The surface this binder covers on the ProQ/FINO family protein of Serratia ficaria is made of helices and loops, where exposed hydrophobic side chains lie among arginines and lysines. The binder is a helical miniprotein of 90 residues with an acidic tail.

Target sequence: MPENLSSADVVVATPDTAKPARNKKQRRTARSWANVDKVATVFPLLWPDADARQFRPVKNGIHADVSAWIAANPQAGLSEEEWKQSVRFLVSRLEYLRTVTAGTPRVDLSGEPAGTVTASEENHARRNIAAIRARFVKKPRSPEKDPSRRDTD

Starting binder: DFYYLRRYLNRSVLRRLFTFFYYLFVMPGGRSMSSYDRRAFYALRTAYRSGDPEAFVNTMRDFFNYSDSQILKLIKNVDDNGDFDDFDLD

The two are predicted to dock like this:
Amino acid sequence: MPENLSSADVVVATPDTAKPARNKKQRRTARSWANVDKVATVFPLLWPDADARQFRPVKNGIHADVSAWIAANPQAGLSEEEWKQSVRFLVSRLEYLRTVTAGTPRVDLSGEPAGTVTASEENHARRNIAAIRARFVKKPRSPEKDPSRRDTD
Amino acid sequence: DFYYLRRYLNRSVLRRLFTFFYYLFVMPGGRSMSSYDRRAFYALRTAYRSGDPEAFVNTMRDFFNYSDSQILKLIKNVDDNGDFDDFDLD
């Protein structure tokens, strides 16, 4: 089954670069992506492909590393709030959740391996993805309305 | 009929829609799909690979139980900036 789902069937997501945000929700999302892009600029080895919306799961405990870095680099222009918003936003997104698979190396601010995703963490990410899926795939209320189920014999 | 939808259903819109559903269904490992979800995704993939926008829309109606207004709302969200996470289909 995975071999039938090549990368040629999908595209890299390109958020908000072509069109201005049109409503309050879209402006908030655009600002959140701008903060993620800022983080990727400040730490260029963390998410080197953030412009293509390809991410890697981060080190457990990375927040302490970022807090220490910000304290040591007060003139760099990255705030704790920008970092926290970026992470809260990104970890709930499909672009990130899909990377959270057991055995995948986590990365630190230098892009170096710093632990691995556990099976428990993968299961949590799968549940989050399933909750998103449930918002977008609505099963018929009755089996007779399900076109895929009429030929069960 | 679907003339409003056809106006927005270019190749880029369809690819972005399919990419979104691909990530929803095709987790690394592939173990979380229910039988219904598998059938819905494979129907959508078949319609996408056909290159026929109406087949794609029909699959969304038939397997995802979308109304035409929901399909239009989804397409317009893609045309705006492609953010699905906070998007309310209903």

All structures and outcomes here are computed predictions of the interface, not measurements. Each variant is made from the running best, initially the starting binder, and mutations are always in the binder.

The first variant changes Asp85 to Gln in the tail, where the aspartate rests against the target's Arg93 and hydrogen-bonds through its backbone to Arg135. Predicted binding goes up, and this becomes the running best. Gln85 keeps both contacts, meets the target's Ile132 and hydrogen-bonds to the target backbone at Ser92 and Leu94. A longer, neutral amide probably suits these backbone groups better.

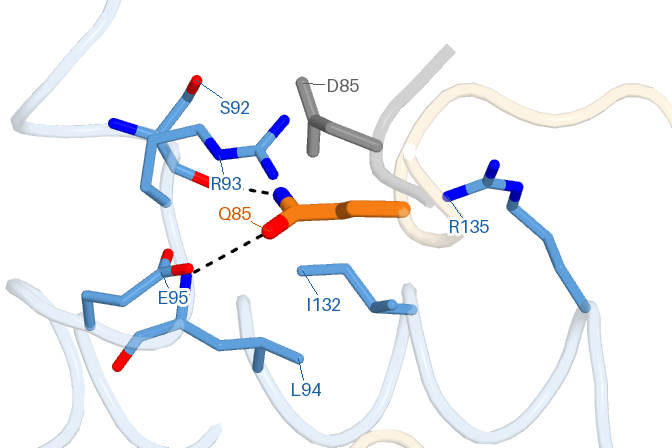
Asp85 to Gln, with the old side chain gray, the new one orange and target residues, including Ser92, Leu94 and Ile132, blue. Only one of the repeated predictions is pictured each time, with dashes for its possible hydrogen bonds; some don't hold up in repeat predictions, and the text doesn't count them.

The next variant combines Thr19 to Phe, Asp79 to Gly and Asp86 to Trp. The old residues respectively touch the target's Val10, make a backbone hydrogen bond to its Lys19 and form a salt bridge with its Arg93. Against the running best, the computed outcome is a loss. Both aromatic rings find packing partners, but Gly79 has no steady contact and position 86 loses its salt bridge, which may outweigh the added packing.

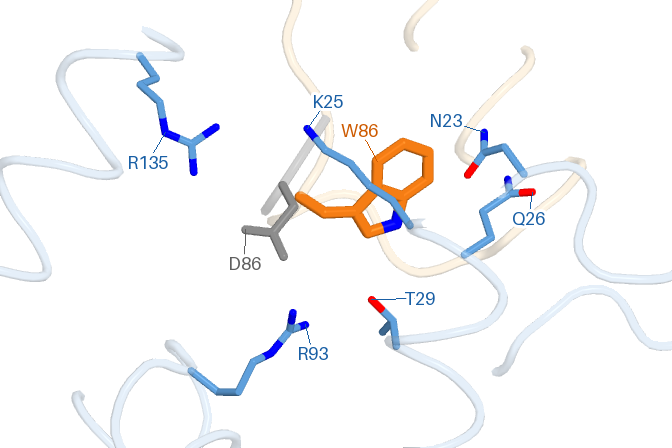
Asp86 to Trp beside target Lys25, Gln26 and Arg93.

Asn65 to Gly removes a loop side chain lying against the target's Lys138. This variant is predicted to be a roughly equivalent binder and is not kept. The binder shifts and Gly65 makes a backbone hydrogen bond with the same lysine, perhaps compensating for the missing side chain.

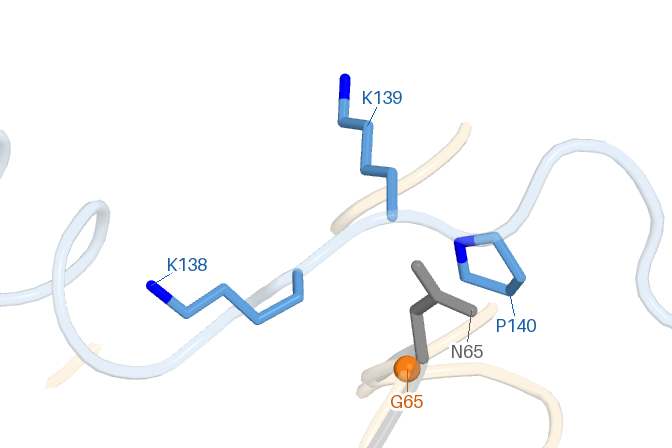
Asn65 to Gly beside target Lys138, Lys139 and Pro140.

Phe21 to Ile alters a residue of helix 2 that only grazes the target's Phe136. Modelled binding suffers. Ile21 makes no steady target contact, and so small a difference does not readily explain the result.

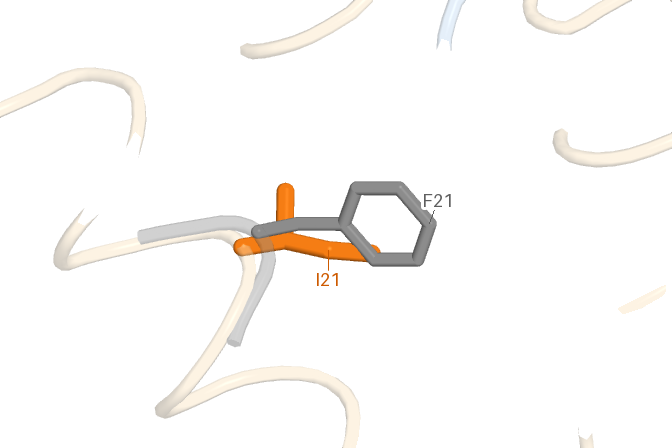
Phe21 to Ile, with the old binder laid onto the new pose and no target residue near enough to draw.

Thr19 to Val, Asp37 to Arg and Asp86 to Gln come together. The threonine touches the target's Val10, while the aspartates pair with its Arg133 and Arg93. With these applied, expected binding is greatly reduced. The binder cannot be placed with confidence, so its new contacts are unknown. Removing two acids and setting arginine opposite arginine is a plausible cause.

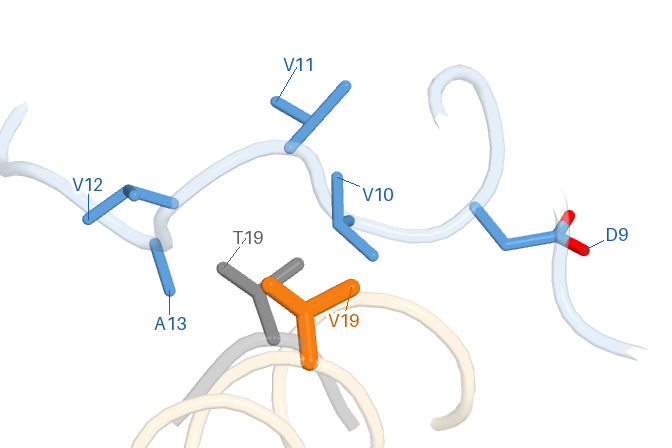
Thr19 to Val with target residues Asp9 through Ala13.

Thr19 to Ile changes only the helix 2 residue that touches the target's Val10. In the prediction, this is essentially a non-event, and threonine stays. Ile19 merely brushes the target's Asp9 and Val10, suggesting that this contact contributes little.

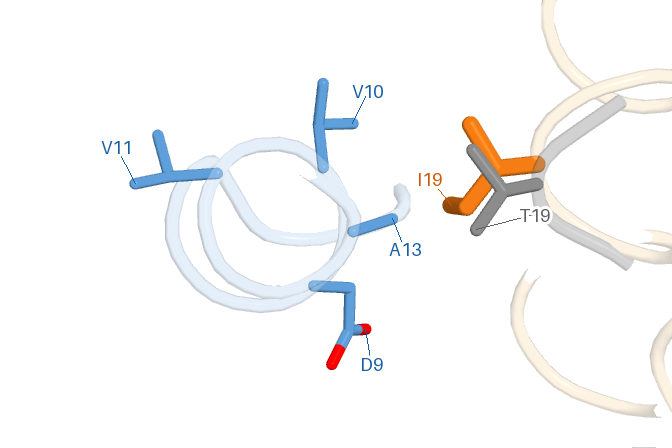
Thr19 to Ile beside target Asp9 and Val10.

Another variant joins Phe64 to Tyr, Tyr66 to Trp and Asp86 to Glu, at positions contacting the target's Val137, Phe136 and Arg93, respectively. Predicted binding goes down sharply. Yet each new residue keeps its partner, and even the salt bridge survives. The contacts do not explain the drop, although the larger side chains may fit less comfortably.

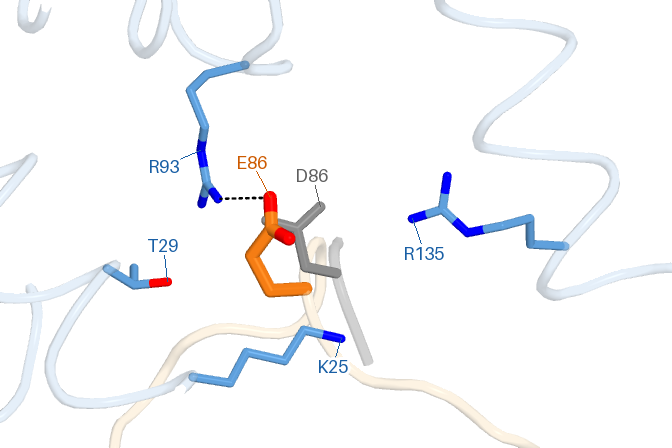
Asp86 to Glu beside target Lys25, Thr29 and Arg93.

Tyr48 to Leu and Arg49 to Glu replace helix 3 residues that have no steady target contact in the running best. The computed outcome is a wash, and neither is kept. Leu48 stays clear of the target and Glu49 only skims its Asn4, so both seem peripheral.

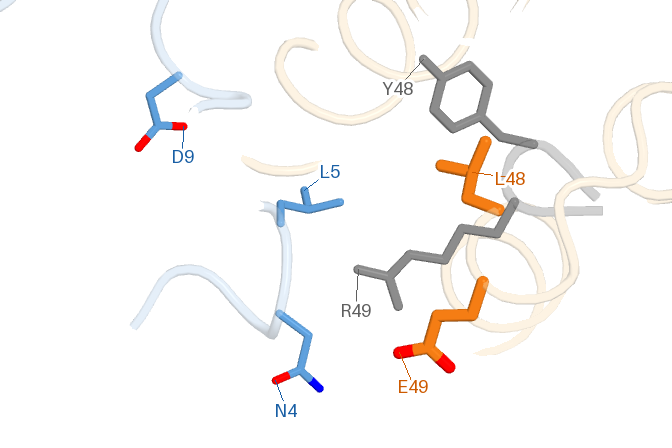
Tyr48 to Leu and Arg49 to Glu with target Asn4, Leu5 and Asp9.

Next come Thr19 to Arg, Phe64 to Leu and Phe84 to Pro. The first two positions touch the target's Val10 and Val137, and the third grazes its Phe136. This variant is predicted to be a far stronger binder and becomes the running best. In a shifted pose, Arg19 has no steady contact, Pro84 remains marginal, and Leu64 holds the target's Val137 while bonding backbone to backbone with its Lys138. The binder's Tyr23 and Phe25 gain hydrogen bonds to the target's Glu95 and Arg133. This reseating may explain the gain, but no single mutation can be credited.

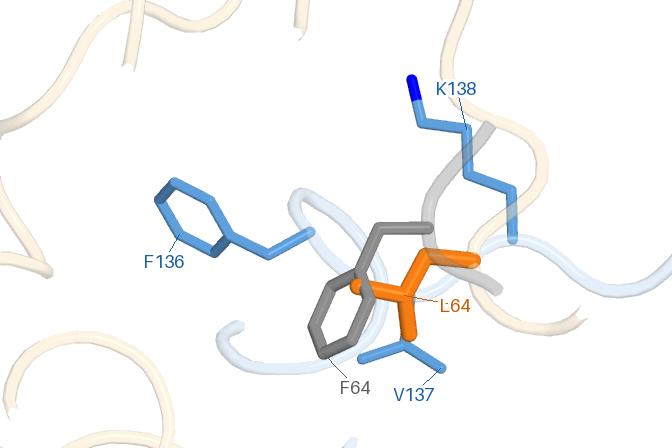
Phe64 to Leu beside target Phe136, Val137 and Lys138.

Pro28 to Tyr replaces a loop residue nestled against the target's Leu94 and Ile129. Modelled binding suffers badly. The tyrosine leaves the target's Leu94 and reaches its Thr101 and Arg126, the binder moves, and the hydrogen bonds just gained by Tyr23 and Phe25 disappear. Compact, rigid proline probably helps seat the end of helix 2.

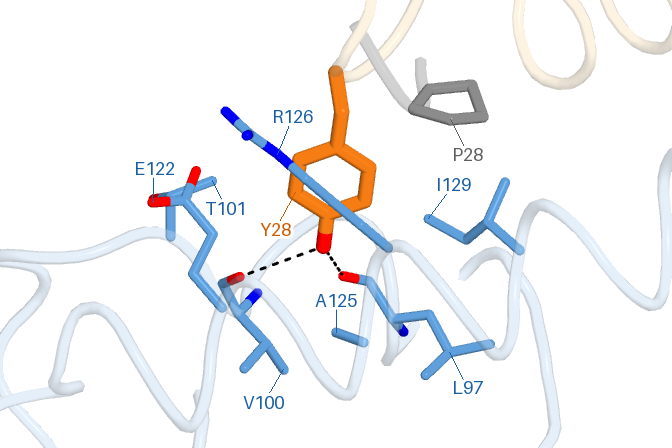
Pro28 to Tyr near target Thr101, Arg126 and Ile129, with the old binder laid onto the new pose.

Asn65 to Asp and Gly82 to Ala alter loop residues that, respectively, lie against the target's Lys138 and brush its Gln26. With both applied, expected binding is reduced. Asp65 only grazes the target's Lys138 and Lys145, forming no salt bridge, and Ala82 has no steady contact. Looser packing or the loss of glycine's flexibility could be responsible.

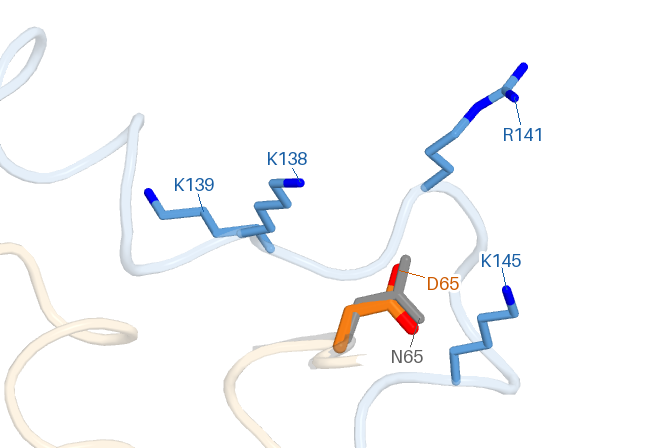
Asn65 to Asp beside target Lys138 and Lys145.

Asp86 to Gln is now tried alone. In the running best, this aspartate pairs with the target's Arg93, hydrogen-bonds to its Thr29 and touches its Lys25. The prediction reads as a loss for binding. Gln86 rests against the target's Gln26 and Thr29 without either polar bond, suggesting that negative charge matters in this basic patch.

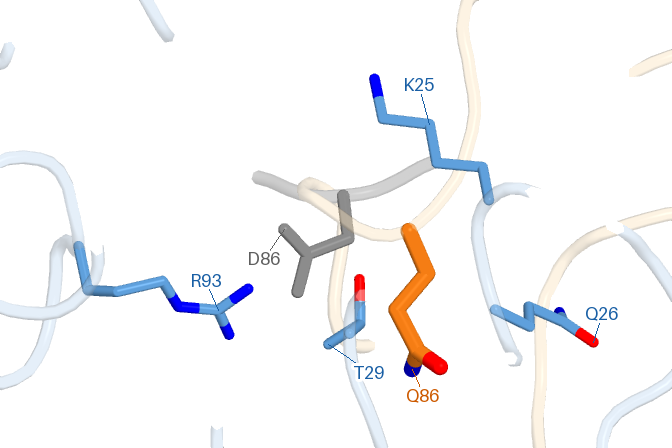
Asp86 to Gln beside target Lys25, Gln26, Thr29 and Arg93.

Asn77 to Glu and Asn81 to Gly change a helix 5 residue with no steady contact and a loop residue that skims the target's Gln26. Predicted binding goes up, and both enter the running best. Glu77 forms a salt bridge with the target's Arg22, Gly81 has no steady contact, and a shift brings the binder's Asp83 against the target's Gln26 and Thr29. The charge pair and a more flexible loop may both contribute.

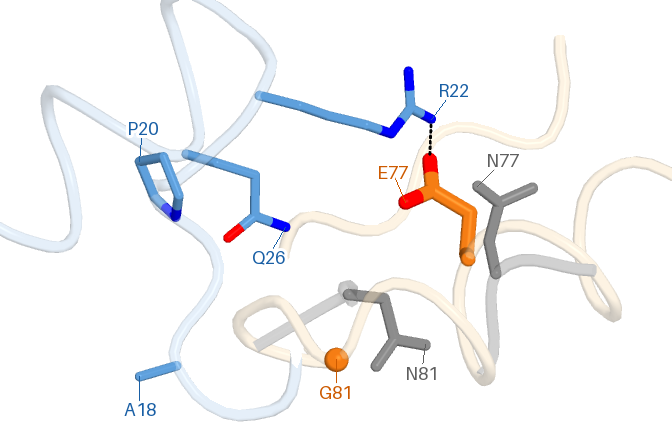
Asn77 to Glu and Asn81 to Gly with target Arg22 and Gln26.

Met27 to His, Ser32 to Arg and Gln85 to Met follow. The methionine lies against the target's Leu94, Glu95 and Arg98, the serine contacts its Ile129 and Arg133, and the glutamine bonds to its backbone. The computed outcome is a loss. His27 retains only the target's Arg98, Arg32 has no steady partner, and Met85 preserves packing without the side-chain hydrogen bonds. Any of these could account for the decline.

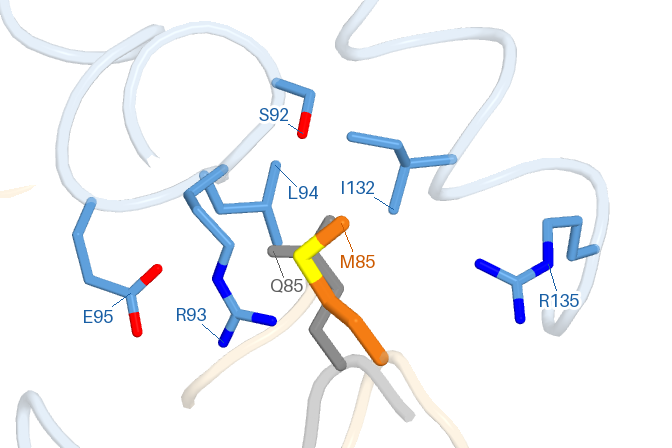
Gln85 to Met beside target Ser92, Arg93, Leu94 and Ile132.

Asn65 to Gly, Tyr66 to Val and Gln85 to Glu alter residues contacting, in turn, the target's Lys138, its Phe136 and its backbone at Ser92 and Leu94. This variant is predicted to be a far weaker binder. The pose shifts, and Gly65 and Val66 make only glancing contacts. Glu85 pairs with the target's Arg93 but loses the bond to its Ser92 and approaches its Glu95. Since Gly65 alone is tolerated in an earlier background, losing the tyrosine and adding charge repulsion are the likelier causes.

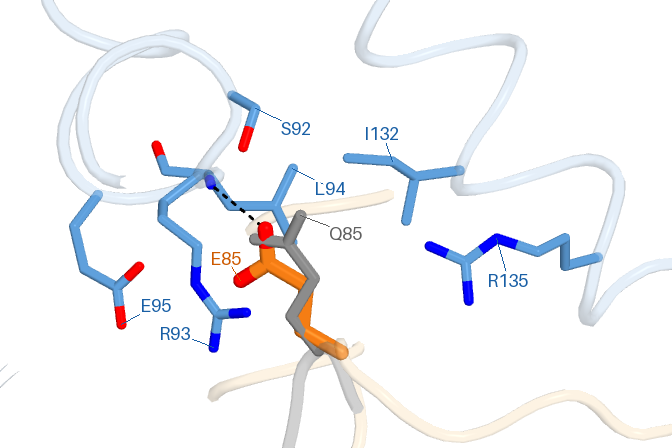
Gln85 to Glu beside target Ser92, Arg93 and Glu95.

The best design overall carries Thr19 to Arg, Phe64 to Leu, Asn77 to Glu, Asn81 to Gly, Phe84 to Pro and Asp85 to Gln. It is predicted to bind far better than the start, with a confidently modelled interface.

Final binder: DFYYLRRYLNRSVLRRLFRFFYYLFVMPGGRSMSSYDRRAFYALRTAYRSGDPEAFVNTMRDFLNYSDSQILKLIKEVDDGGDPQDFDLD

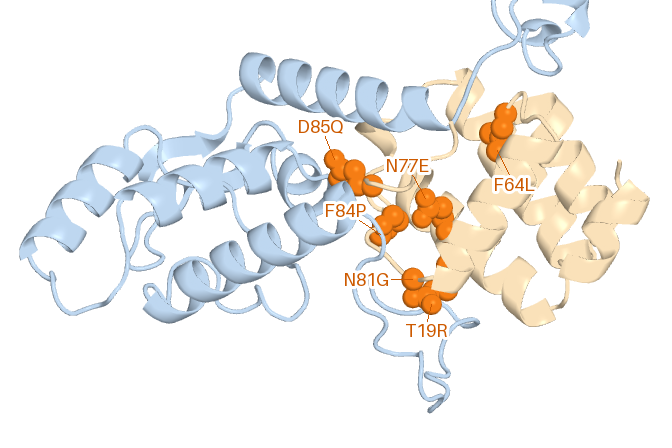
The final complex, with the target pale blue, the binder pale orange and mutated side chains as orange spheres.

Against this target, the predictions favor a hydrophobic center flanked by well-placed acids. The binder's Phe20, Tyr23, Leu24, Phe25, Met27, Pro28, Leu64 and Tyr66 cover the target's Leu94, Ile129, Phe136 and Val137. Among the binder's acids, Asp37 pairs with target Arg133, Glu77 and Asp80 with target Arg22, and Asp83 and Asp86 with target Arg93. Single mutations give the clearest preferences: glutamine at 85 to bond with the target backbone, aspartate at 86, proline at 28 and phenylalanine at 21. Combined mutations argue more tentatively against reversing the charge at 37, enlarging 64, replacing the tyrosine at 66 or giving up the amide at 85.